Side-chain swaps in a minibinder against a bacterial sensory transduction regulator

The site on this bacterial sensory transduction regulator mixes nonpolar side chains with charged ones. A binder must shield the former from water without burying the latter unpartnered. All structures and binding outcomes here are computed, and none has been measured.

Target sequence: MTNPNSIENLILSIDQLLESLGISCFVERDALAVALAGTDAPSYEFGLFAFSLDGEAVLLGVRSAADVLGFDTAACPALAIAPFNLAQTQLLLNQINQHEIKAGSLAIDPTDARLTFIWTFPVTWQPDVDLAGMVLGTASAVDHYFCAIKDCMVHGITAADALAAHRARIEDSAETDRKVRRLLGEEDCETVFRRLLADTEI

Starting sequence of the 71-residue minibinder: MSEKKKFFKLLGSVINVLEKSDDEERVSEMIEVIAQFAKRLGITAEEIAKNQKEHGNSEVLKRLLEKVKNS

Co-folded model of the target and the binder:
Amino acid sequence: MTNPNSIENLILSIDQLLESLGISCFVERDALAVALAGTDAPSYEFGLFAFSLDGEAVLLGVRSAADVLGFDTAACPALAIAPFNLAQTQLLLNQINQHEIKAGSLAIDPTDARLTFIWTFPVTWQPDVDLAGMVLGTASAVDHYFCAIKDCMVHGITAADALAAHRARIEDSAETDRKVRRLLGEEDCETVFRRLLADTEI
Amino acid sequence: MSEKKKFFKLLGSVINVLEKSDDEERVSEMIEVIAQFAKRLGITAEEIAKNQKEHGNSEVLKRLLEKVKNS
């Protein structure tokens, strides 16, 4: 029996939606691969999958993954992660999953060392779930923590220091946003932009 | 060189604030000002688009890119 909400149909509808947004998609074996330009991650791969009980899908999952090591390290296989760096990455992931994320989880895929985000939900939430929004949201979550994970995995920074740097970057951006908003209320735009540019630290 | 880097570091925050503003006159003025500074610094629309990928659906960014291309 063909179910209009089957995994195949959901993948096709997400593919069509992403194509309409100008995002090229590649579908392979019930998975959707999408190359998105993230701020910090070079590209993302997405998957949609189901868990079945008695031949009936009961959970749907959305997965995004990004290469932390980069495509150029394809000649440096998954063994490129120093044991200290991997341990710190896992500690950082534990902190993020426990205290930062309210649904889903971040992980390192043991087979290829990619940073992954997985979120699952009951099939009964369909069709009330915005699947395209969830796919893009999982990519956004991966992108949000990408630099902190890379600090640990590639640069050997401790989990505590990587998280502190991540939080400092967020606060610095928020301070800048507040300063921009304040100055726009007080002065002409040319003066505001010139002043902000002069005050910006590299 | 360092002015370009400052421009790009600042740009994201300015776009964020402009997107949330309901003052269309100020938004249009600031877009024009940003485009003028980009031109003076030799920054192309392509460089801005690459730098601001996270704002890919932003109407403010689209308007800025058009102003830079047409300057």

The starting design, which is the first working design, lays its helices 1 and 2 against the target's C-terminal region. Throughout, swapped residues belong to the binder, and the residues they contact belong to the target.

(1) K5D+M30Q+F37L. Lys5 touches Ile202, Met30 rests on Leu184, Cys189, Val192 and Phe193, and Phe37 covers Phe193, Arg194 and Leu197. For this variant, predicted affinity falls sharply relative to the working design. No reliable pose emerges. A polar amide at 30 and a smaller side chain at 37 may both erode nonpolar packing, though the swaps cannot be judged separately.

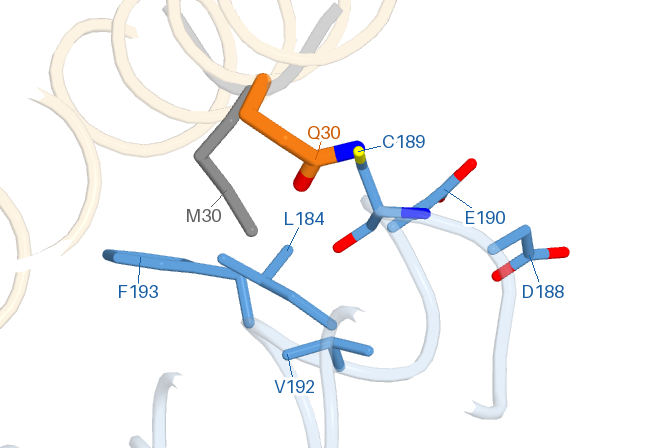
M30Q, overlaid on the earlier pose near target Leu184, Cys189, Val192 and Phe193, with the old side chain gray, the new one orange and target residues blue. The close-ups each come from a single predicted structure, whose polar contacts are dashed; some don't hold up in repeat predictions, and the text doesn't count them.

(2) L10F+S13L. Leu10 sits against Phe193, Leu196 and Leu197, while Ser13 touches Thr176 and hydrogen-bonds to Asp177. The pair is expected to weaken the complex greatly, and the binder cannot be placed with confidence. Leucine cannot supply the serine's hydrogen bond, and phenylalanine may crowd its surroundings.

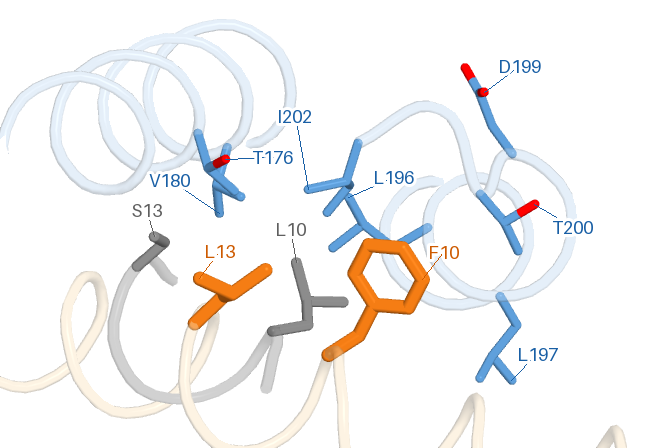
L10F+S13L with target Thr176, Val180, Leu196 and Leu197.

(3) L10R+E29L. Leu10 again starts from its three nonpolar partners, and Glu29 in helix 2 touches Cys189. Introducing these swaps is predicted to lower binding. The binder adopts a different pose, with Arg10 hydrogen-bonded to the Ala198 backbone and Leu29 against Lys179, Val180, Leu183 and Leu184. The rearrangement may reflect the cost of burying a charge at position 10.

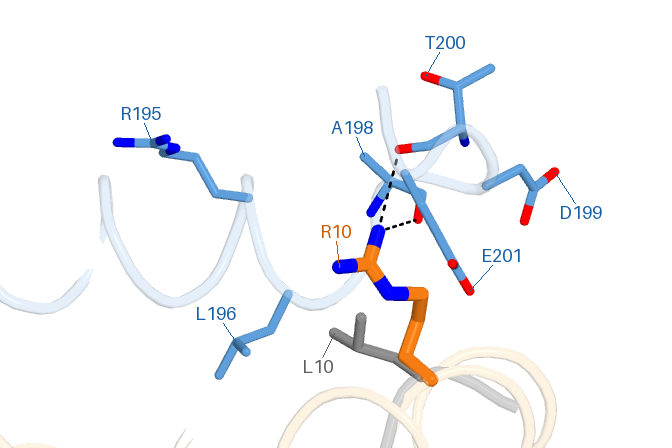
L10R near target Leu196 and Ala198, with the old binder superimposed on the new pose.

(4) F7K+K9N+S13D. In helix 1, Phe7 contacts Phe193, Lys9 touches Thr200 and bonds to the Glu201 backbone, and Ser13 bonds to Asp177. The prediction flags a possible large affinity loss, with no dependable pose. Plausibly, Asp13 repels the target's Asp177, lysine replaces an aromatic contact poorly, and asparagine lacks the reach of Lys9.

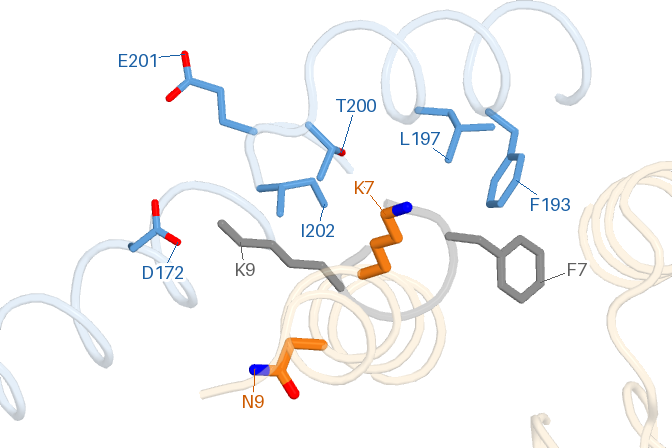
F7K+K9N, overlaid on the earlier pose near target Phe193, Thr200 and Glu201.

(5) N16Y+V17Y. Asn16 only grazes Asp177, whereas Val17 fits against Asp177, Val180 and Arg181. With both tyrosines in place, the target is predicted to be engaged far worse than by the working design. No convincing complex forms in the model. Two large rings may not fit where these helices meet.

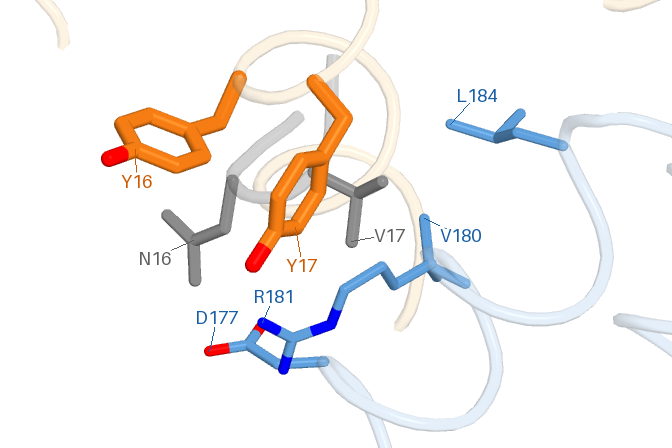
N16Y+V17Y with target Asp177, Val180, Arg181 and Leu184.

(6) K6Y+F37W. Lys6 lies along Thr200 and Ile202, and Phe37 spans Phe193, Arg194 and Leu197. Computed affinity drops steeply, and the binder's placement becomes uncertain. Tryptophan keeps the aromatic character but may be too bulky, although Tyr6 could equally be responsible.

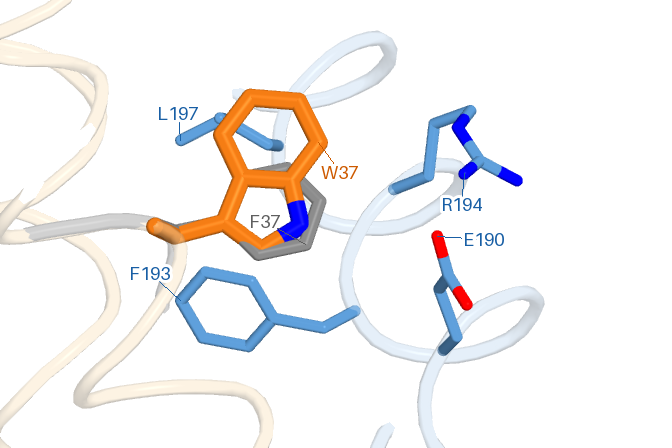
F37W, overlaid on the earlier pose near target Glu190, Phe193, Arg194 and Leu197.

(7) R26H+I34M. Arg26 leans on Leu184 and hydrogen-bonds to the backbones of Leu184 and Glu187, while Ile34 contacts Phe193. These swaps are expected to weaken the complex severely. No trustworthy pose is available to explain why. Histidine may suit the Leu184 surface poorly, or flexible methionine may pack less firmly than isoleucine.

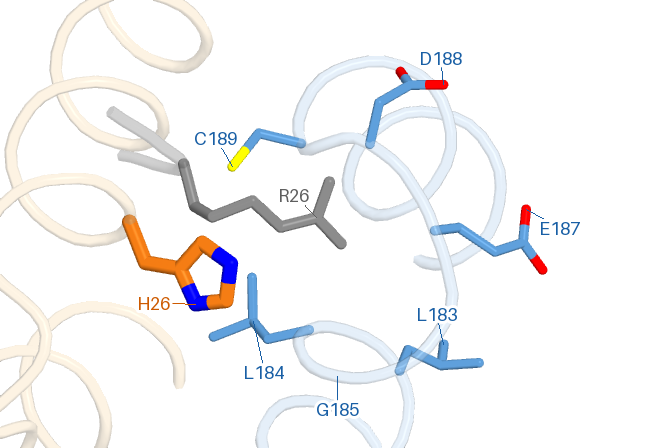
R26H with target Leu184, Glu187 and Cys189.

(8) E29I+K53R. Glu29 touches Cys189, and Lys53, in a binder loop, just brushes Ala37 and Gly38. Introducing the pair is predicted to lower binding greatly, leaving the pose unresolved. The sparse original contacts do not account for so large an effect.

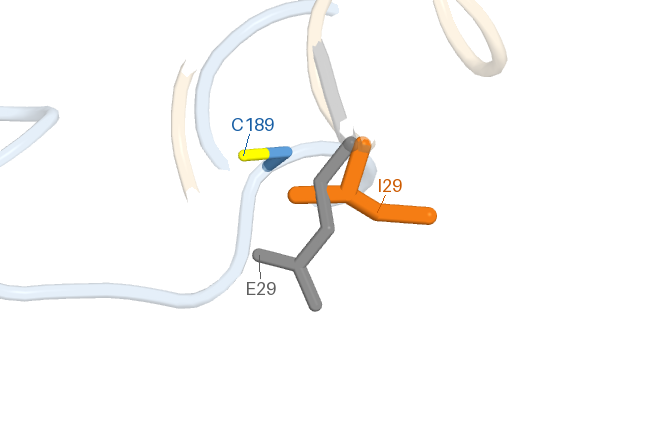
E29I, overlaid on the earlier pose beside target Cys189.

(9) S13H+R26I+A45E. Ser13 contacts Thr176 and Asp177, Arg26 contacts Leu184 and Glu187, and Ala45 in helix 3 has no steady partner. The prediction flags a possible affinity gain, and all three swaps enter the working design. His13 keeps the Asp177 hydrogen bond and the Thr176 contact while also reaching Ser173. Ile26 gives up the backbone bonds but stays on Leu184, and Glu45 makes no lasting contact. Histidine's combination of a broad ring and a hydrogen-bond donor may help, as may a nonpolar partner for Leu184, but neither is isolated.

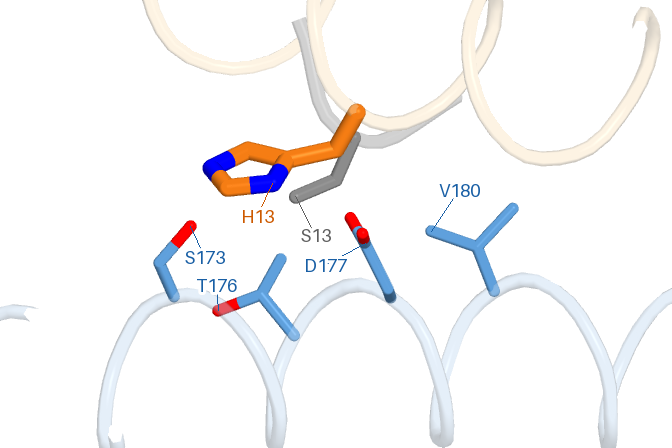
S13H with target Ser173, Thr176, Asp177 and Val180.

(10) L10K+F37H. Leu10 and Phe37 share Phe193 and Leu197 as partners, and also touch Leu196 and Arg194, respectively. With these swaps in place, modelled engagement of the target is far worse. The pose shifts, and Lys10 retains only Leu196. His37 stays on Phe193 and Leu197 and bonds to Glu190, but the binder's Lys6 and Lys9 lose packing at the target's tail. One new hydrogen bond apparently cannot repay the disturbed nonpolar core.

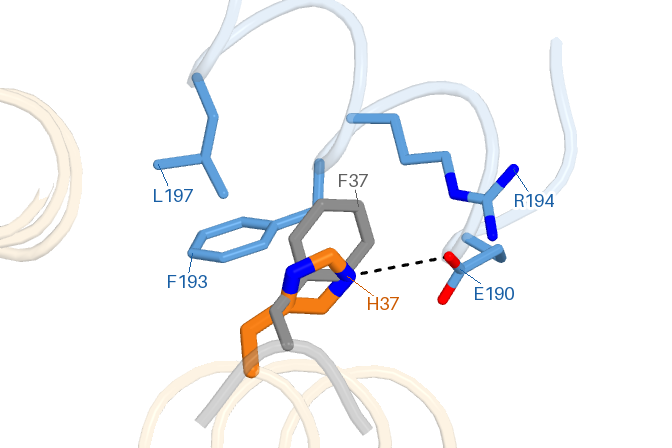
F37H with target Glu190, Phe193, Arg194 and Leu197.

(11) N51R+K53F. Neither Asn51 in helix 3 nor Lys53 in the following loop holds a steady contact in the working design. For this variant, predicted affinity rises, and both swaps are kept. Phe53 settles among Leu18, Leu36, Leu136 and Ala139, a second nonpolar patch on the target. Arg51 rests on Ala37 and forms a backbone-to-backbone hydrogen bond with it. The binder's Ala49 gains Ile23 and its Lys50 gains Leu36 and an Ala37 backbone bond, though its Val14 loses Val180. Burial of the new ring is a likely contributor, but the two swaps are tested only together.

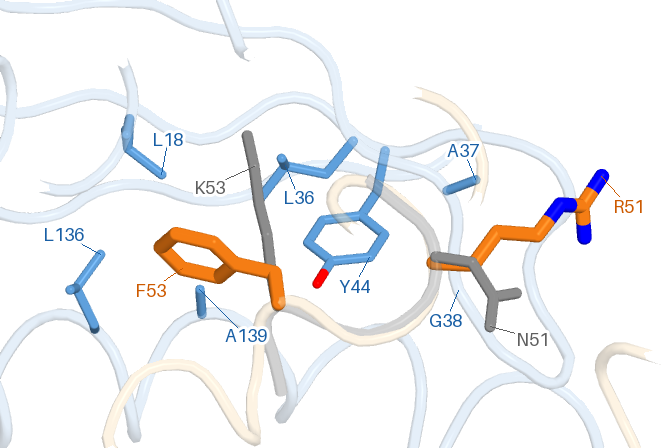
N51R+K53F near target Leu18, Leu36, Ala37, Leu136 and Ala139, with the old binder superimposed on the new pose.

(12) V33W+F37Q. Val33 sits on Cys189, Glu190 and Phe193, one helical turn from Phe37 and its partners Phe193, Arg194 and Leu197. The pair is expected to weaken the complex substantially. Trp33 finds no additional partners, and Gln37 keeps only Phe193. The binder's Lys5 and Lys6 slip off the target's tail, while its Lys9 picks up Ile202. Extra bulk at 33 seemingly does not replace the ring at 37.

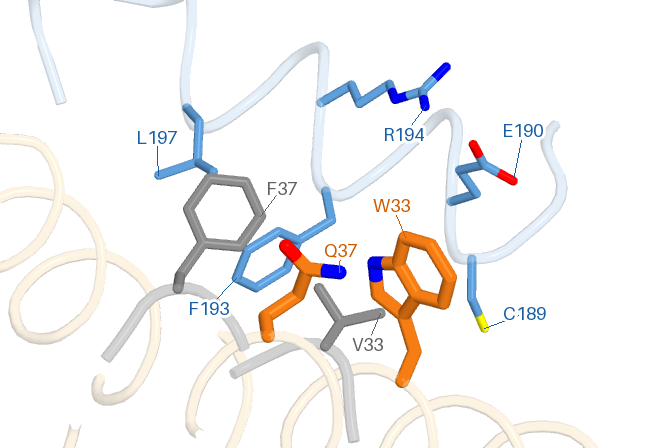
V33W+F37Q with target Cys189, Glu190, Phe193, Arg194 and Leu197.

(13) F37S+K50I. Phe37 holds the same partners, and Lys50 lies on Ile23 and Leu36 with a backbone bond to Ala37. Introducing these swaps is predicted to lower binding. Ser37 touches only Phe193, and Ile50 only Leu36. The binder also loses contacts from Ala49 to Ile23, Asn57 to Asp130 and Leu65 to Leu21. The shorter side chains probably thin the packing on both patches.

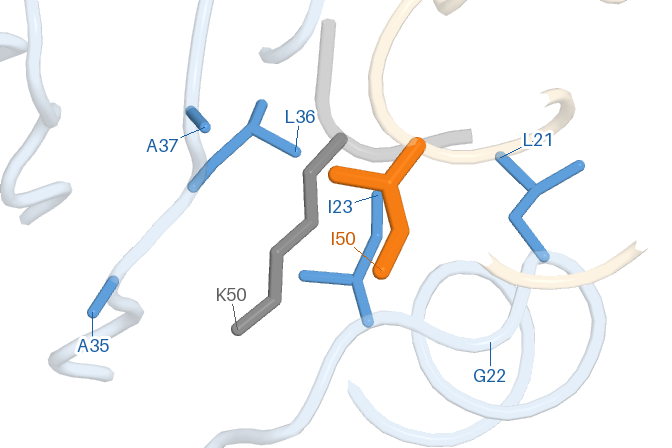
K50I with target Ile23, Leu36 and Ala37.

(14) R51W+E54S. Arg51 contacts Ala37, and the loop residue Glu54 lies near the like charge of Asp143. The prediction flags little change in affinity, and the working design stands. Ser54 hydrogen-bonds to Asp143, while Trp51 touches Gly38 and bonds to Thr39. The binder's Ala49 gains Gly22 and its Phe53 gains Ile23, but the contacts from Lys50 to Ala37, Asn57 to Asp130 and Leu65 to Leu21 disappear. Gains and losses may simply cancel.

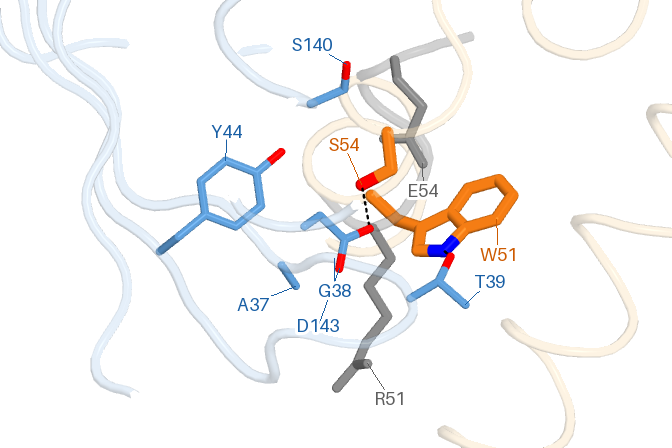
R51W+E54S with target Ala37, Gly38, Thr39 and Asp143.

(15) Q36R+G56I. Gln36 in helix 2 has no steady partner, and the loop residue Gly56 scarcely reaches Leu17. With both swaps in place, the target is predicted to be engaged better, and the variant becomes the working design. Arg36 forms a salt bridge with Glu190, and Ile56 packs against Leu21 and Leu136. The binder's Glu46 gains Gly22 and its Phe53 gains Ile23, while hydrogen bonds from Lys50 to Ala37 and Asn57 to Asp130 are lost. Charge pairing and added nonpolar burial could each contribute.

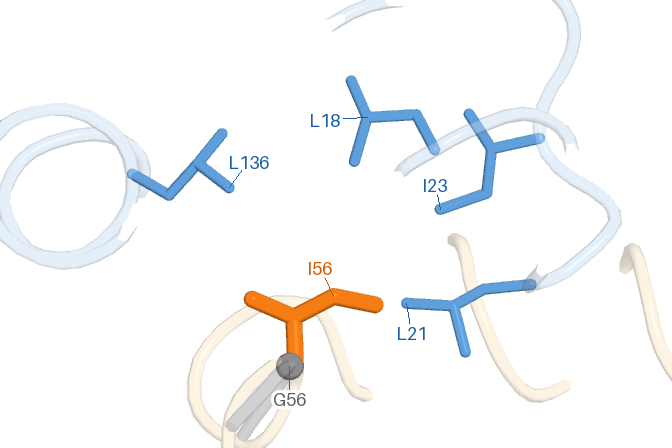
G56I with target Leu18, Leu21, Ile23 and Leu136.

The best design overall carries S13H+R26I+Q36R+A45E+N51R+K53F+G56I. It is predicted to bind far better than the start, with a confidently modelled interface.

Final sequence: MSEKKKFFKLLGHVINVLEKSDDEEIVSEMIEVIARFAKRLGITEEEIAKRQFEHINSEVLKRLLEKVKNS

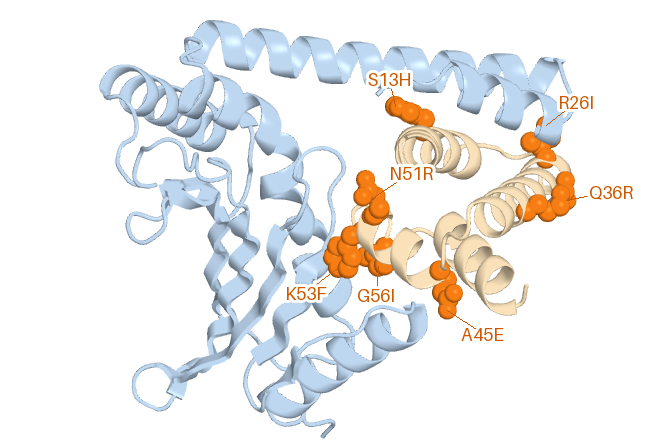
The final complex, with the target pale blue, the binder pale orange and side chains that differ from the start as orange spheres.

The predictions favor a binder that covers two nonpolar patches. Around the target's Phe193, they favor retaining the binder's Phe7, Leu10, Met30, Val33, Ile34 and Phe37, with compact Val17 and nonpolar Ile26 nearby and lysines at 5, 6 and 9 along the target's tail. On the patch formed by the target's Leu18, Leu21, Ile23, Leu36 and Leu136, they favor an aromatic ring at binder position 53 and a branched nonpolar side chain at 56, supported by Lys50. At the acidic rim, they favor a hydrogen-bond donor at 13 for the target's Asp177 and a positive charge at 36 for its Glu190.

Variants that put charge at binder positions 7 or 10, an acid at 13, larger rings at 17 or 33, or any tested substitute at 37 all fare worse in the predictions. Because swaps always come in groups, these preferences are inferences, best supported at positions 10 and 37, where several different replacements accompany a predicted loss.